# Antibody variants against a DUF493 domain-containing protein

A loop glutamate, flanked by another glutamate and an arginine, marks this site on the target, a DUF493 domain-containing protein. The binder is an antibody Fv with heavy and light chains. All structures and outcomes here are computed, with nothing measured in a laboratory.

Target: METTPELQLDYPCHWEYKLVLSVEHNVTTLVQEILEERIHEVRKSQNSTKGNYASYTLRVLVHNADDRKMLFHLLKSHQHIKFVL

Starting design: VH: EVQLVQSGAEVKKPGASVKVSCKASGYTFTDYYMHWVRQAPGQGLEWIGGINPGNGKAKYRQKFQGRVTMTADTSTSTVYMELSSLRSEDTAVYYCARVNLIVIKNSDTEALDVWGQGTLVTVSS VL: DVQVTQSPSSLSASVGDRVTITCRSSQSVERGYGSTGLSWYLHKPGKAPQLLIYEASNRESGVPDRFSGSGSGTDFTLTISSLQPEDFATYYCMQRKNRLRTFGQGTKVEIK

Here is the predicted structure of the unmutated complex.
């Protein structure tokens, strides 16, 4: 049984997730739906794909490691988010 | 220590406007929504609206739409609520309150965890 | 709009009593990622409201163990297991959905 190394961060801190989703979806609306009143910024990545998908950077305050991991899973589980880094 | 300190009591005539301030300290002002809640004499708590202080965008209860404006000044870490066309039924104690994201396993909460001391606004003819 | 109704509107109780207050929302307050937008507040005259319970059942830091919350969907309960002199106050539930908030009308707990 192998355990994943634990990231050591000074919380609370701002964290960035990379999101990939189909160009047919509005990232701002989608992220607002997930995050509600968690203040965040989203911007298109400088080298976005030119096909059916685009990538975005989501910057958000995370309060502890459980919060960061929970938020990763919430984003990853959304039906319209293809990939989260 | 997180604190919200509000401006002092106001006495206004019907038809006037009032602007109440709420100065935040002890945290990063632009990371948390700020809300306003009031209580008229003999009445319960009533939510008025909330503002994202980082971008200035606000959302108001429909009842107040058109009479209330919320603004934020990031240089002073201060939120303002202005209520216009005052009526006697606007007599109340007005509170600012911060949303905190109290994260526990499996949930994300947006409760109002820190409150200002309240500002009495009296509207009398 | 979501309507929120508390029951009872007031009650009289003695120190040591178990007190139960209910909160009913006209729509489910469950959110898409499994969170519950329901919190409980205590309010005494001349003081700011105080958060007691968030996410339906979690006590805020510093809130005594005698306070507990339960429920889901549309029906929620605040329980004070053994009422203390400092617990005589008005209690409010608040629902949150789509960044809109609605307080219940309040429940005044008075000394018998």
């Amino acid at each position: 049984m192998e355990t994943t190394p634990e990231l050591q961060l000074d919380y609370p801190c701002h964290w960035e997730y990379k999101l990939v989703l189909s160009v047919e979806h509005n990232v701002t609306t989608l992220v607002q739906e997930i995050l509600e009143e968690r203040i965040h910024e989203v911007r298109k990545s400088q080298n976005s794909t030119k096909g059916n998908y685009a990538s975005y950077t989501l910057r958000v305050l995370v309060h502890n490691a459980d919060d960061r991991k929970m938020l990763f899973h919430l984003l990853k589980s959304h039906q319209h988010i293809k990939f989260v880094l | 220590e997180v604190q919200l300190v509000q401006s002092g009591a106001e006495v206004k005539k019907p038809g006037a406007s009032v602007k109440v301030s709420c100065k935040a300290s002890g945290y990063t002002f632009t990371d948390y929504y700020m809300h306003w809640v009031r209580q008229a004499p003999g009445q319960g708590l009533e939510w008025i609206g909330g503002i994202n202080p980082g971008n200035g965008k606000a959302k108001y209860r429909q009842k107040f739409q058109g009479r209330v404006t919320m603004t934020a000044d990031t240089s002073t870490s201060t939120v303002y609520m202005e209520l216009s066309s005052l009526r006697s039924e606007d007599t109340a104690v007005y509170y600012c309150a911060r949303v905190n994201l109290i994260v526990i396993k499996n949930s994300d909460t947006e409760a109002l965890d820190v409150w200002g001391q309240g500002t009495l606004v009296t509207v009398s003819s | 709009d979501v309507q929120v109704t508390q029951s009872p509107s007031s009650l009289s109780a003695s120190v040591g009593d178990r007190v139960t207050i209910t909160c009913r929302s006209s729509q489910s307050v469950e959110r898409g990622y499994g969170s519950t937008g329901l919190s409980w507040y205590l309010h005494k005259p001349g003081k700011a409201p105080q958060l007691l319970i968030y996410e339906a059942s979690n006590r805020e830091s510093g809130v005594p163990d005698r306070f507990s919350g339960s429920g889901s969907g549309t029906d929620f309960t605040l329980t004070i297991s053994s009422l203390q002199p400092e617990d005589f106050a008005t209690y409010y539930c608040m629902q949150r959905k789509n960044r809109l908030r609605t307080f219940g009308q309040g429940t005044k707990v008075e000394i018998k």

Numbering runs sequentially along each chain. Each variant is made from and compared with the reference, the best design so far.

## Variant 1

What does heavy His35Lys/Ser107Met do, given that His35 in CDR-H1 hydrogen-bonds to target Glu37 and Ser107 in CDR-H3 grazes target Met70?

Prediction: The pair is predicted to diminish binding. No reliable pose emerges, so neither edit can be singled out.

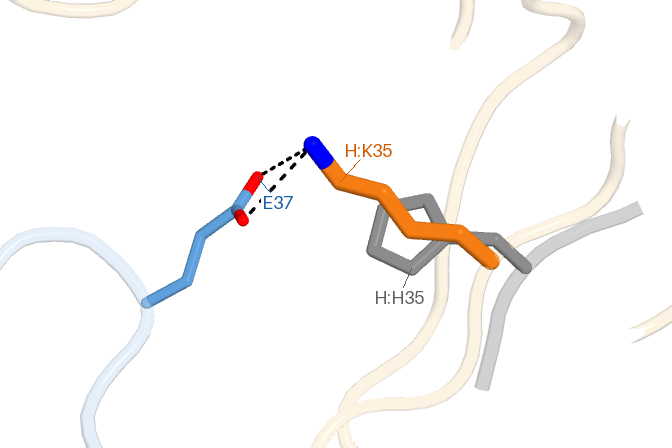
Heavy His35Lys beside target Glu37, with the old side chain gray, the new one orange and the target blue. Only one of the repeated predictions is pictured each time, with dashes for its possible hydrogen bonds; the text follows the consensus of the predictions, so the two can differ.

## Variant 2

Heavy Asn52 in CDR-H2 rests against target Ile39. How does Asn52Leu fare?

Prediction: Predicted affinity falls sharply. Leucine might seem a natural partner for isoleucine, but the modelled complex is too uncertain to explain the loss.

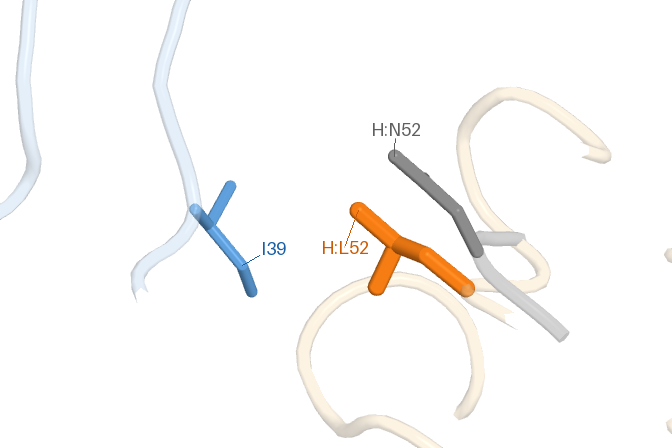
Heavy Asn52Leu beside target Ile39.

## Variant 3

Heavy Asp31 hydrogen-bonds to target His14 and touches Leu61, while light Arg101 forms a salt bridge with target Glu37. What follows from heavy Asp31Ser/light Arg101Ser?

Prediction: A large predicted loss follows, with no dependable pose. Removing charged partners from CDR-H1 and CDR-L3 may be responsible, though their shares are unknown.

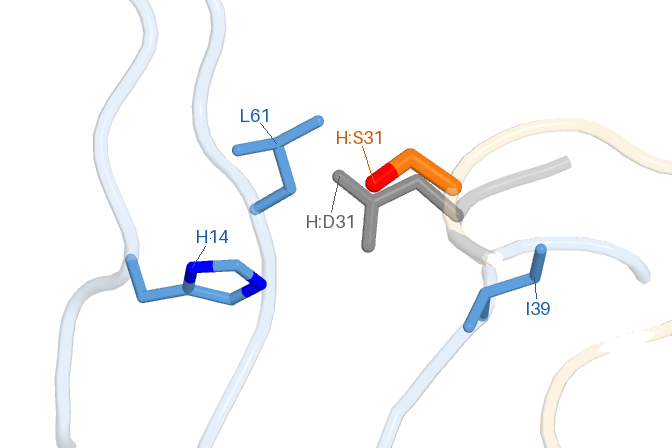
Heavy Asp31Ser with target His14, Ile39 and Leu61.

## Variant 4

What happens with heavy Tyr33Lys/Val103Asn, where Tyr33 lies against target Glu37 and Ile39, and Val103 against target Asp67 and Met70?

Prediction: It comes out behind in the prediction. The antibody's placement is uncertain, but trading a ring and a nonpolar group for polar side chains plausibly costs packing.

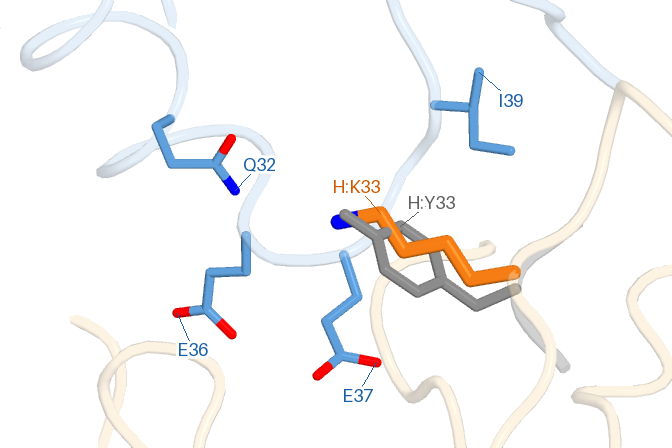
Heavy Tyr33Lys with target Gln32, Glu36, Glu37 and Ile39.

## Variant 5

Heavy Tyr33Arg/Asn100His replaces the same tyrosine and a CDR-H3 asparagine with no lasting target contact. What results?

Prediction: Predicted affinity falls, and the pose is unresolved. Positive charge may be a poor substitute for the ring, even near glutamate, although neither heavy Tyr33 edit appears alone.

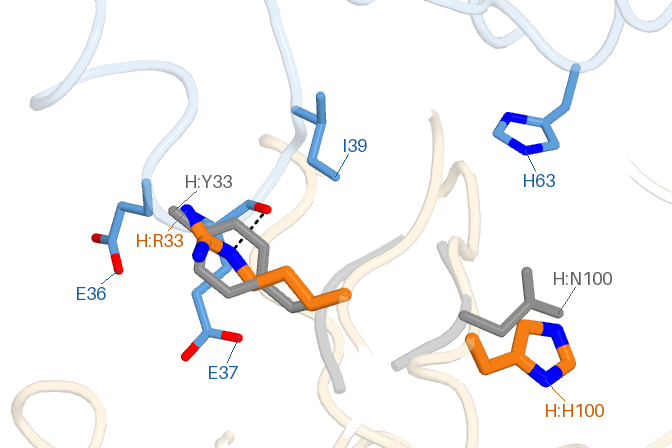
Heavy Tyr33Arg/Asn100His with target Glu36, Glu37, Ile39 and His63.

## Variant 6

Heavy Thr30 in CDR-H1 just brushes target Ile39. What does Thr30Leu do?

Prediction: Predicted binding is about the same. Leucine also only brushes Ile39, suggesting a peripheral position. The starting design remains the reference.

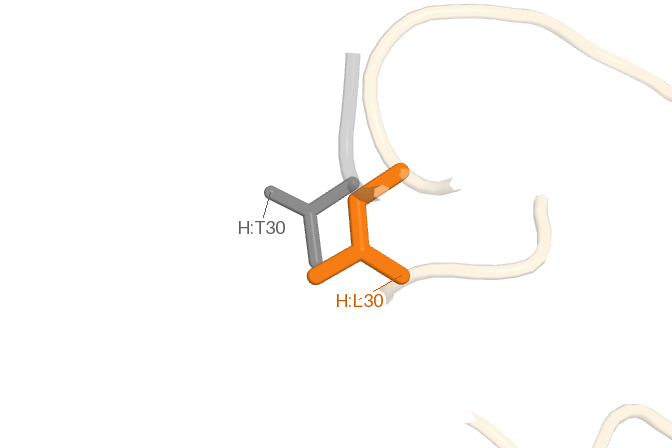
Heavy Thr30Leu, with no target residue near enough to draw.

## Variant 7

Heavy Glu110 in CDR-H3 touches target Glu37 and hydrogen-bonds to its backbone, close to the charges of Glu36 and Glu37. How does Glu110Phe fare?

Prediction: It is predicted to boost binding and becomes the reference. The ring lies against target Glu36, Glu37 and Arg38, probably relieving repulsion while adding packing. Heavy Asp108 gains contact with target Met70, while heavy Asp31 loses its hydrogen bond and heavy Asn52 its packing.

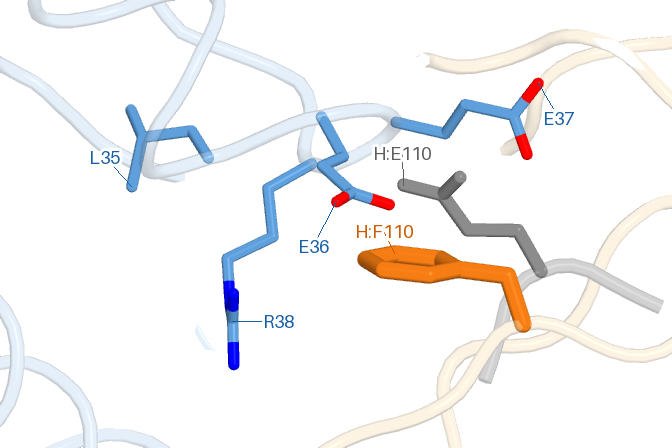
Heavy Glu110Phe with target Leu35, Glu36, Glu37 and Arg38.

## Variant 8

Heavy Asp108 in CDR-H3 touches target Met70 and forms a salt bridge with Arg38. What comes of Asp108Tyr?

Prediction: Predicted affinity rises, and the edit is kept. Tyrosine hydrogen-bonds to the backbone of target Ile34 and meets Arg38, Met70 and Leu74. Reaching this largely nonpolar helical patch seems worth more than the salt bridge.

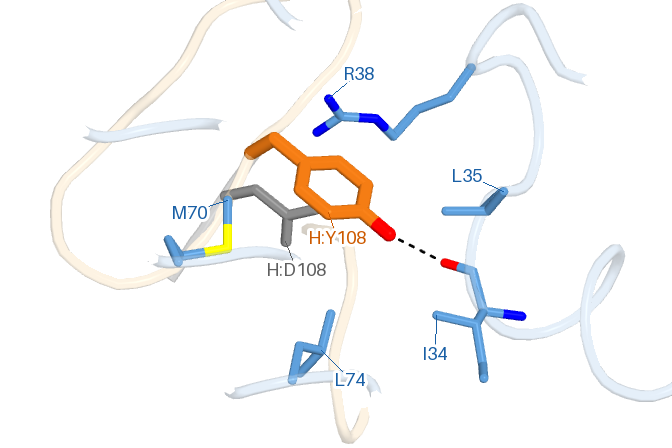
Heavy Asp108Tyr with target Ile34, Arg38, Met70 and Leu74.

## Variant 9

What does heavy Asp31Gly/Phe110Tyr do, given that Asp31 touches target Leu61 and Phe110 covers target Glu36, Glu37 and Arg38?

Prediction: The result is a predicted loss. Glycine only grazes target Ile39. Tyrosine hydrogen-bonds to the backbone of target Leu35 and Arg38 but packs against Glu37 alone, and heavy Tyr108 loses Arg38. Lost packing from either edit may outweigh the new bonds.

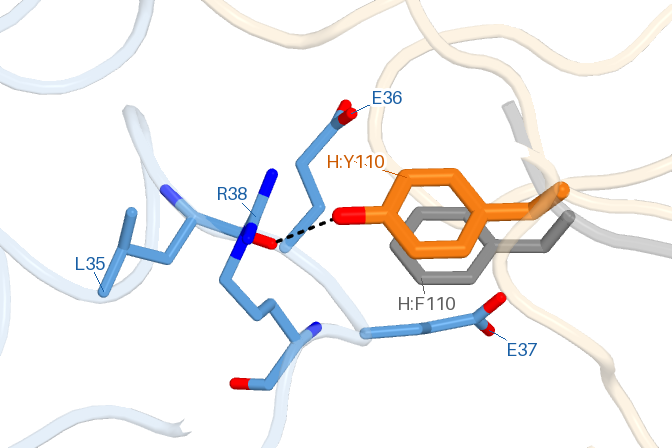
Heavy Phe110Tyr with target Leu35, Glu36, Glu37 and Arg38.

## Variant 10

Heavy Val103 in CDR-H3 sits against target Asp67. What about Val103Phe?

Prediction: It comes out behind in the prediction. The ring reaches target His63, Asp67 and Met70, but light Arg31 loses its salt bridge to target Glu36. The extra bulk may shift the antibody.

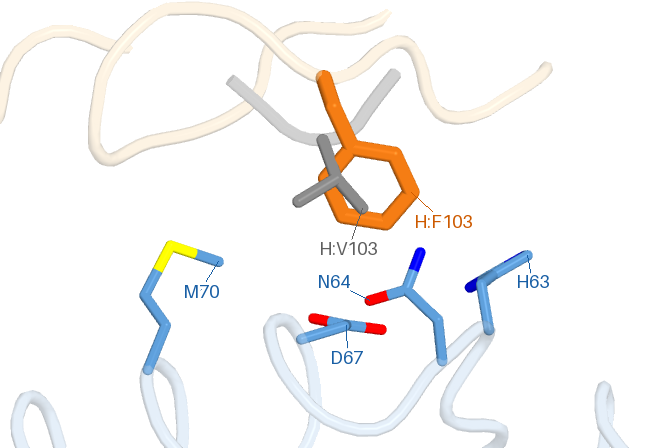
Heavy Val103Phe with target His63, Asn64, Asp67 and Met70.

## Variant 11

Heavy Leu101 in CDR-H3 contacts target Arg38 and His63, and light Tyr33 in CDR-L1 contacts target Ile34 and Leu74. How does heavy Leu101Gln/light Tyr33Val compare?

Prediction: These edits are predicted to diminish binding. Glutamine hydrogen-bonds to target His63 but leaves Arg38, while valine makes no stable contact. Either loss of packing could matter.

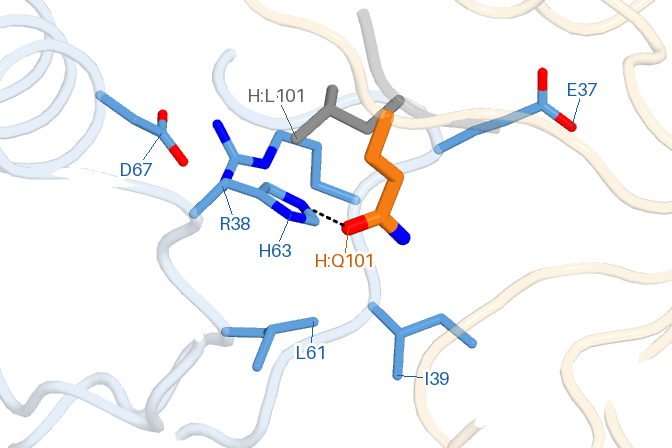
Heavy Leu101Gln with target residues including Arg38 and His63.

## Variant 12

What does heavy Leu101Ala do alone, at that same spot against target Arg38 and His63?

Prediction: Predicted affinity falls. Alanine keeps only Arg38, which heavy Tyr108 and Phe110 both stop touching. Leucine may therefore help seat the neighboring rings.

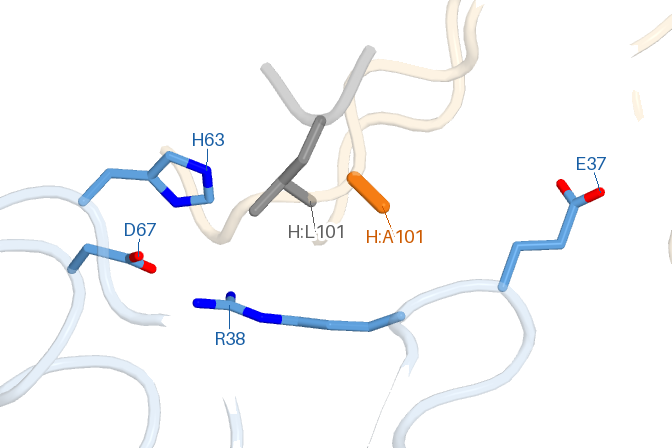
Heavy Leu101Ala with target Glu37, Arg38, His63 and Asp67.

## Variant 13

Heavy Tyr108 bonds to the target Ile34 backbone and contacts Arg38, Met70 and Leu74. What follows from Tyr108Glu?

Prediction: The predicted loss is large. Glutamate forms a salt bridge with target Arg38 and keeps Met70, but gives up Ile34 and Leu74. Repulsion from nearby target Asp67 probably adds to the cost.

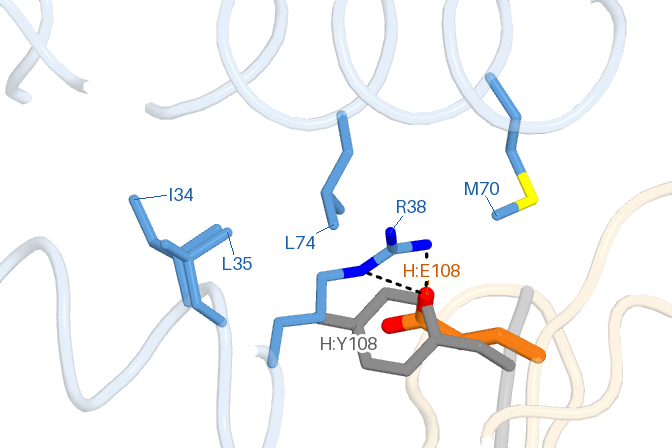
Heavy Tyr108Glu with target Ile34, Arg38, Met70 and Leu74.

## Variant 14

Heavy Tyr32 in CDR-H1 skims target Ile39 and His63, and heavy Gly54 in CDR-H2 makes no consistent contact. How does Tyr32His/Gly54Tyr fare?

Prediction: It comes out ahead in the prediction and becomes the reference. Histidine only skims target Ile39, whereas the new tyrosine lies against target His14, Ile39 and Glu41 and hydrogen-bonds to Glu41. That added surface could explain the gain, but neither edit is tested alone.

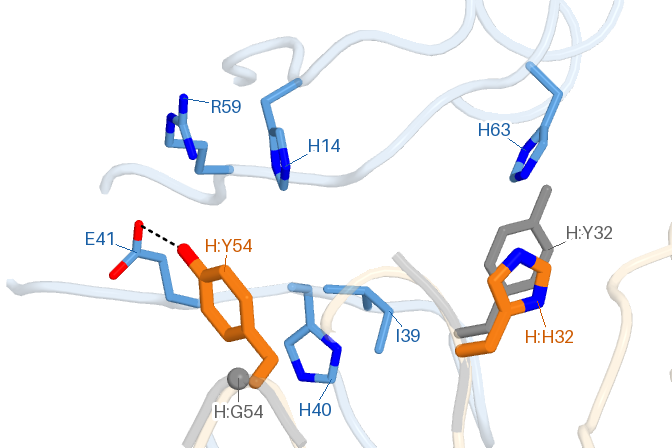
Heavy Tyr32His/Gly54Tyr with target His14, Ile39, Glu41 and His63.

## Variant 15

What happens with heavy Phe110Asn, which replaces the ring over target Glu36, Glu37 and Arg38?

Prediction: Predicted affinity falls steeply. Asparagine scarcely reaches the two glutamates, and a new hydrogen bond from light Tyr33 to target His78 does not compensate. The position apparently needs packing as well as neutrality.

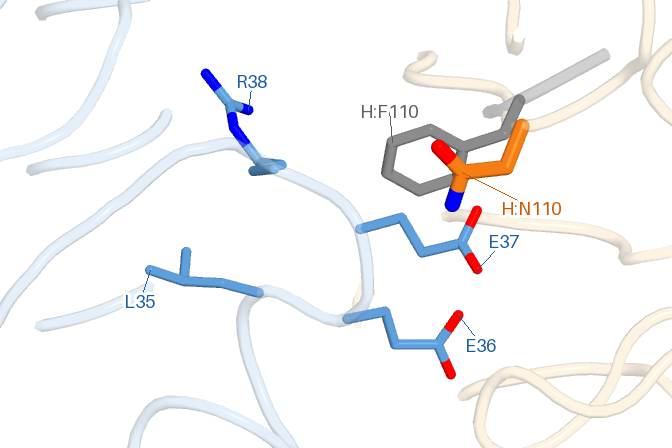
Heavy Phe110Asn with target Leu35, Glu36, Glu37 and Arg38.

## Variant 16

Heavy Leu101Gly removes the side chain lying against target Arg38 and His63. With what effect?

Prediction: The edit is predicted to diminish binding. The glycine backbone hydrogen-bonds to His63, but heavy Tyr108 loses its bond to target Ile34 and its contact with Met70. Leucine again seems to support the loop.

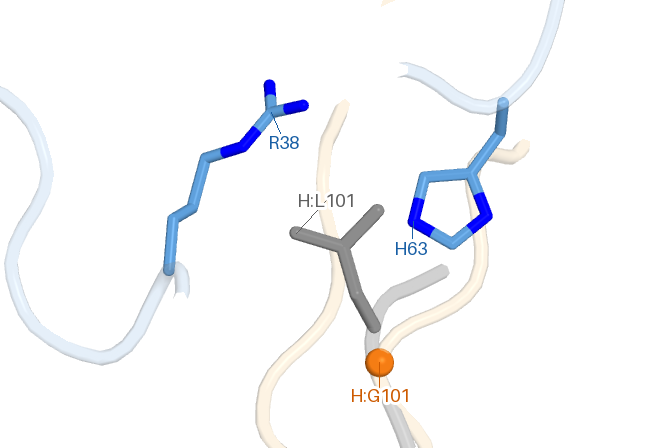
Heavy Leu101Gly with target Arg38 and His63.

## Variant 17

How does heavy Tyr108Ile compare, where tyrosine engages target Ile34, Arg38, Met70 and Leu74?

Prediction: It brings a predicted loss. Isoleucine merely grazes target Arg38, Asp67 and Met70, and light Arg31 loses its salt bridge to target Glu36. Nonpolar character seems insufficient without tyrosine's reach and hydroxyl.

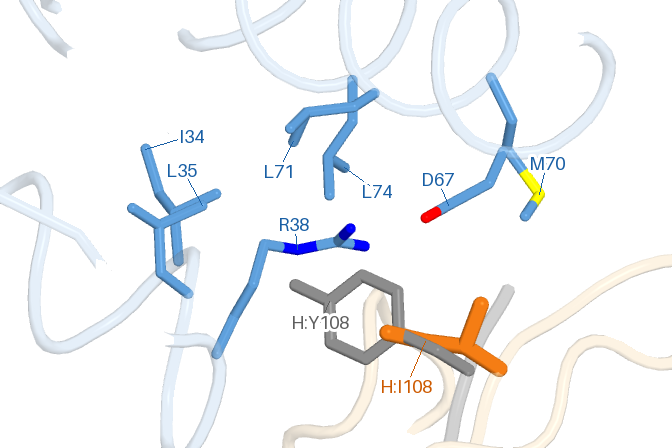
Heavy Tyr108Ile with target Ile34, Arg38, Asp67, Met70 and Leu74.

## The resulting design

The best design overall is variant 14, carrying heavy Tyr32His/Gly54Tyr/Asp108Tyr/Glu110Phe. It comes out far ahead of the start in the prediction.

Final design: VH: EVQLVQSGAEVKKPGASVKVSCKASGYTFTDHYMHWVRQAPGQGLEWIGGINPYNGKAKYRQKFQGRVTMTADTSTSTVYMELSSLRSEDTAVYYCARVNLIVIKNSYTFALDVWGQGTLVTVSS VL: DVQVTQSPSSLSASVGDRVTITCRSSQSVERGYGSTGLSWYLHKPGKAPQLLIYEASNRESGVPDRFSGSGSGTDFTLTISSLQPEDFATYYCMQRKNRLRTFGQGTKVEIK

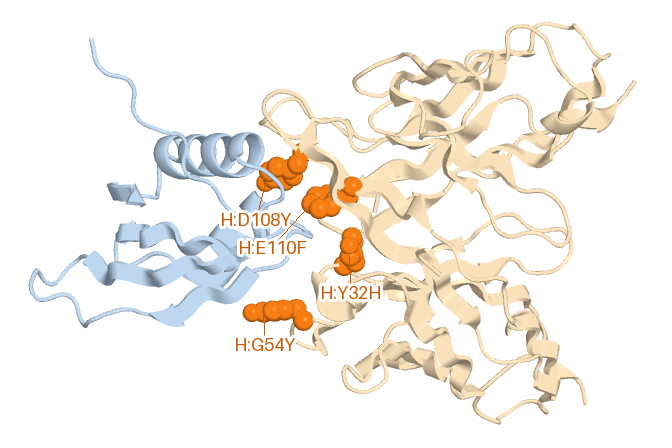
The whole final complex, with the target pale blue, the binder pale orange and side chains that differ from the start as orange spheres.

## What does this target want from a binder?

The predictions favor aromatic and nonpolar side chains in CDR-H3. Heavy Phe110 covers the target loop from Glu36 to Arg38, and heavy Tyr108 reaches target Met70 and Leu74 while bonding to the Ile34 backbone. Leucine suits heavy position 101, and compact valine suits heavy 103. Heavy Tyr54, favored together with heavy His32, extends the interface onto the target's strands.

The favored designs also keep partners for the acidic loop: light Arg31 and Arg96 for target Glu36, and light Arg101, heavy His35 and heavy Tyr33 for target Glu37. No variant isolates their individual contributions.

In the heavy chain, the predictions argue against acidic or smaller side chains at 108 and 110, trimming Leu101, phenylalanine at 103 and leucine at 52. A new hydrogen bond or salt bridge generally does not make up for lost packing in these models.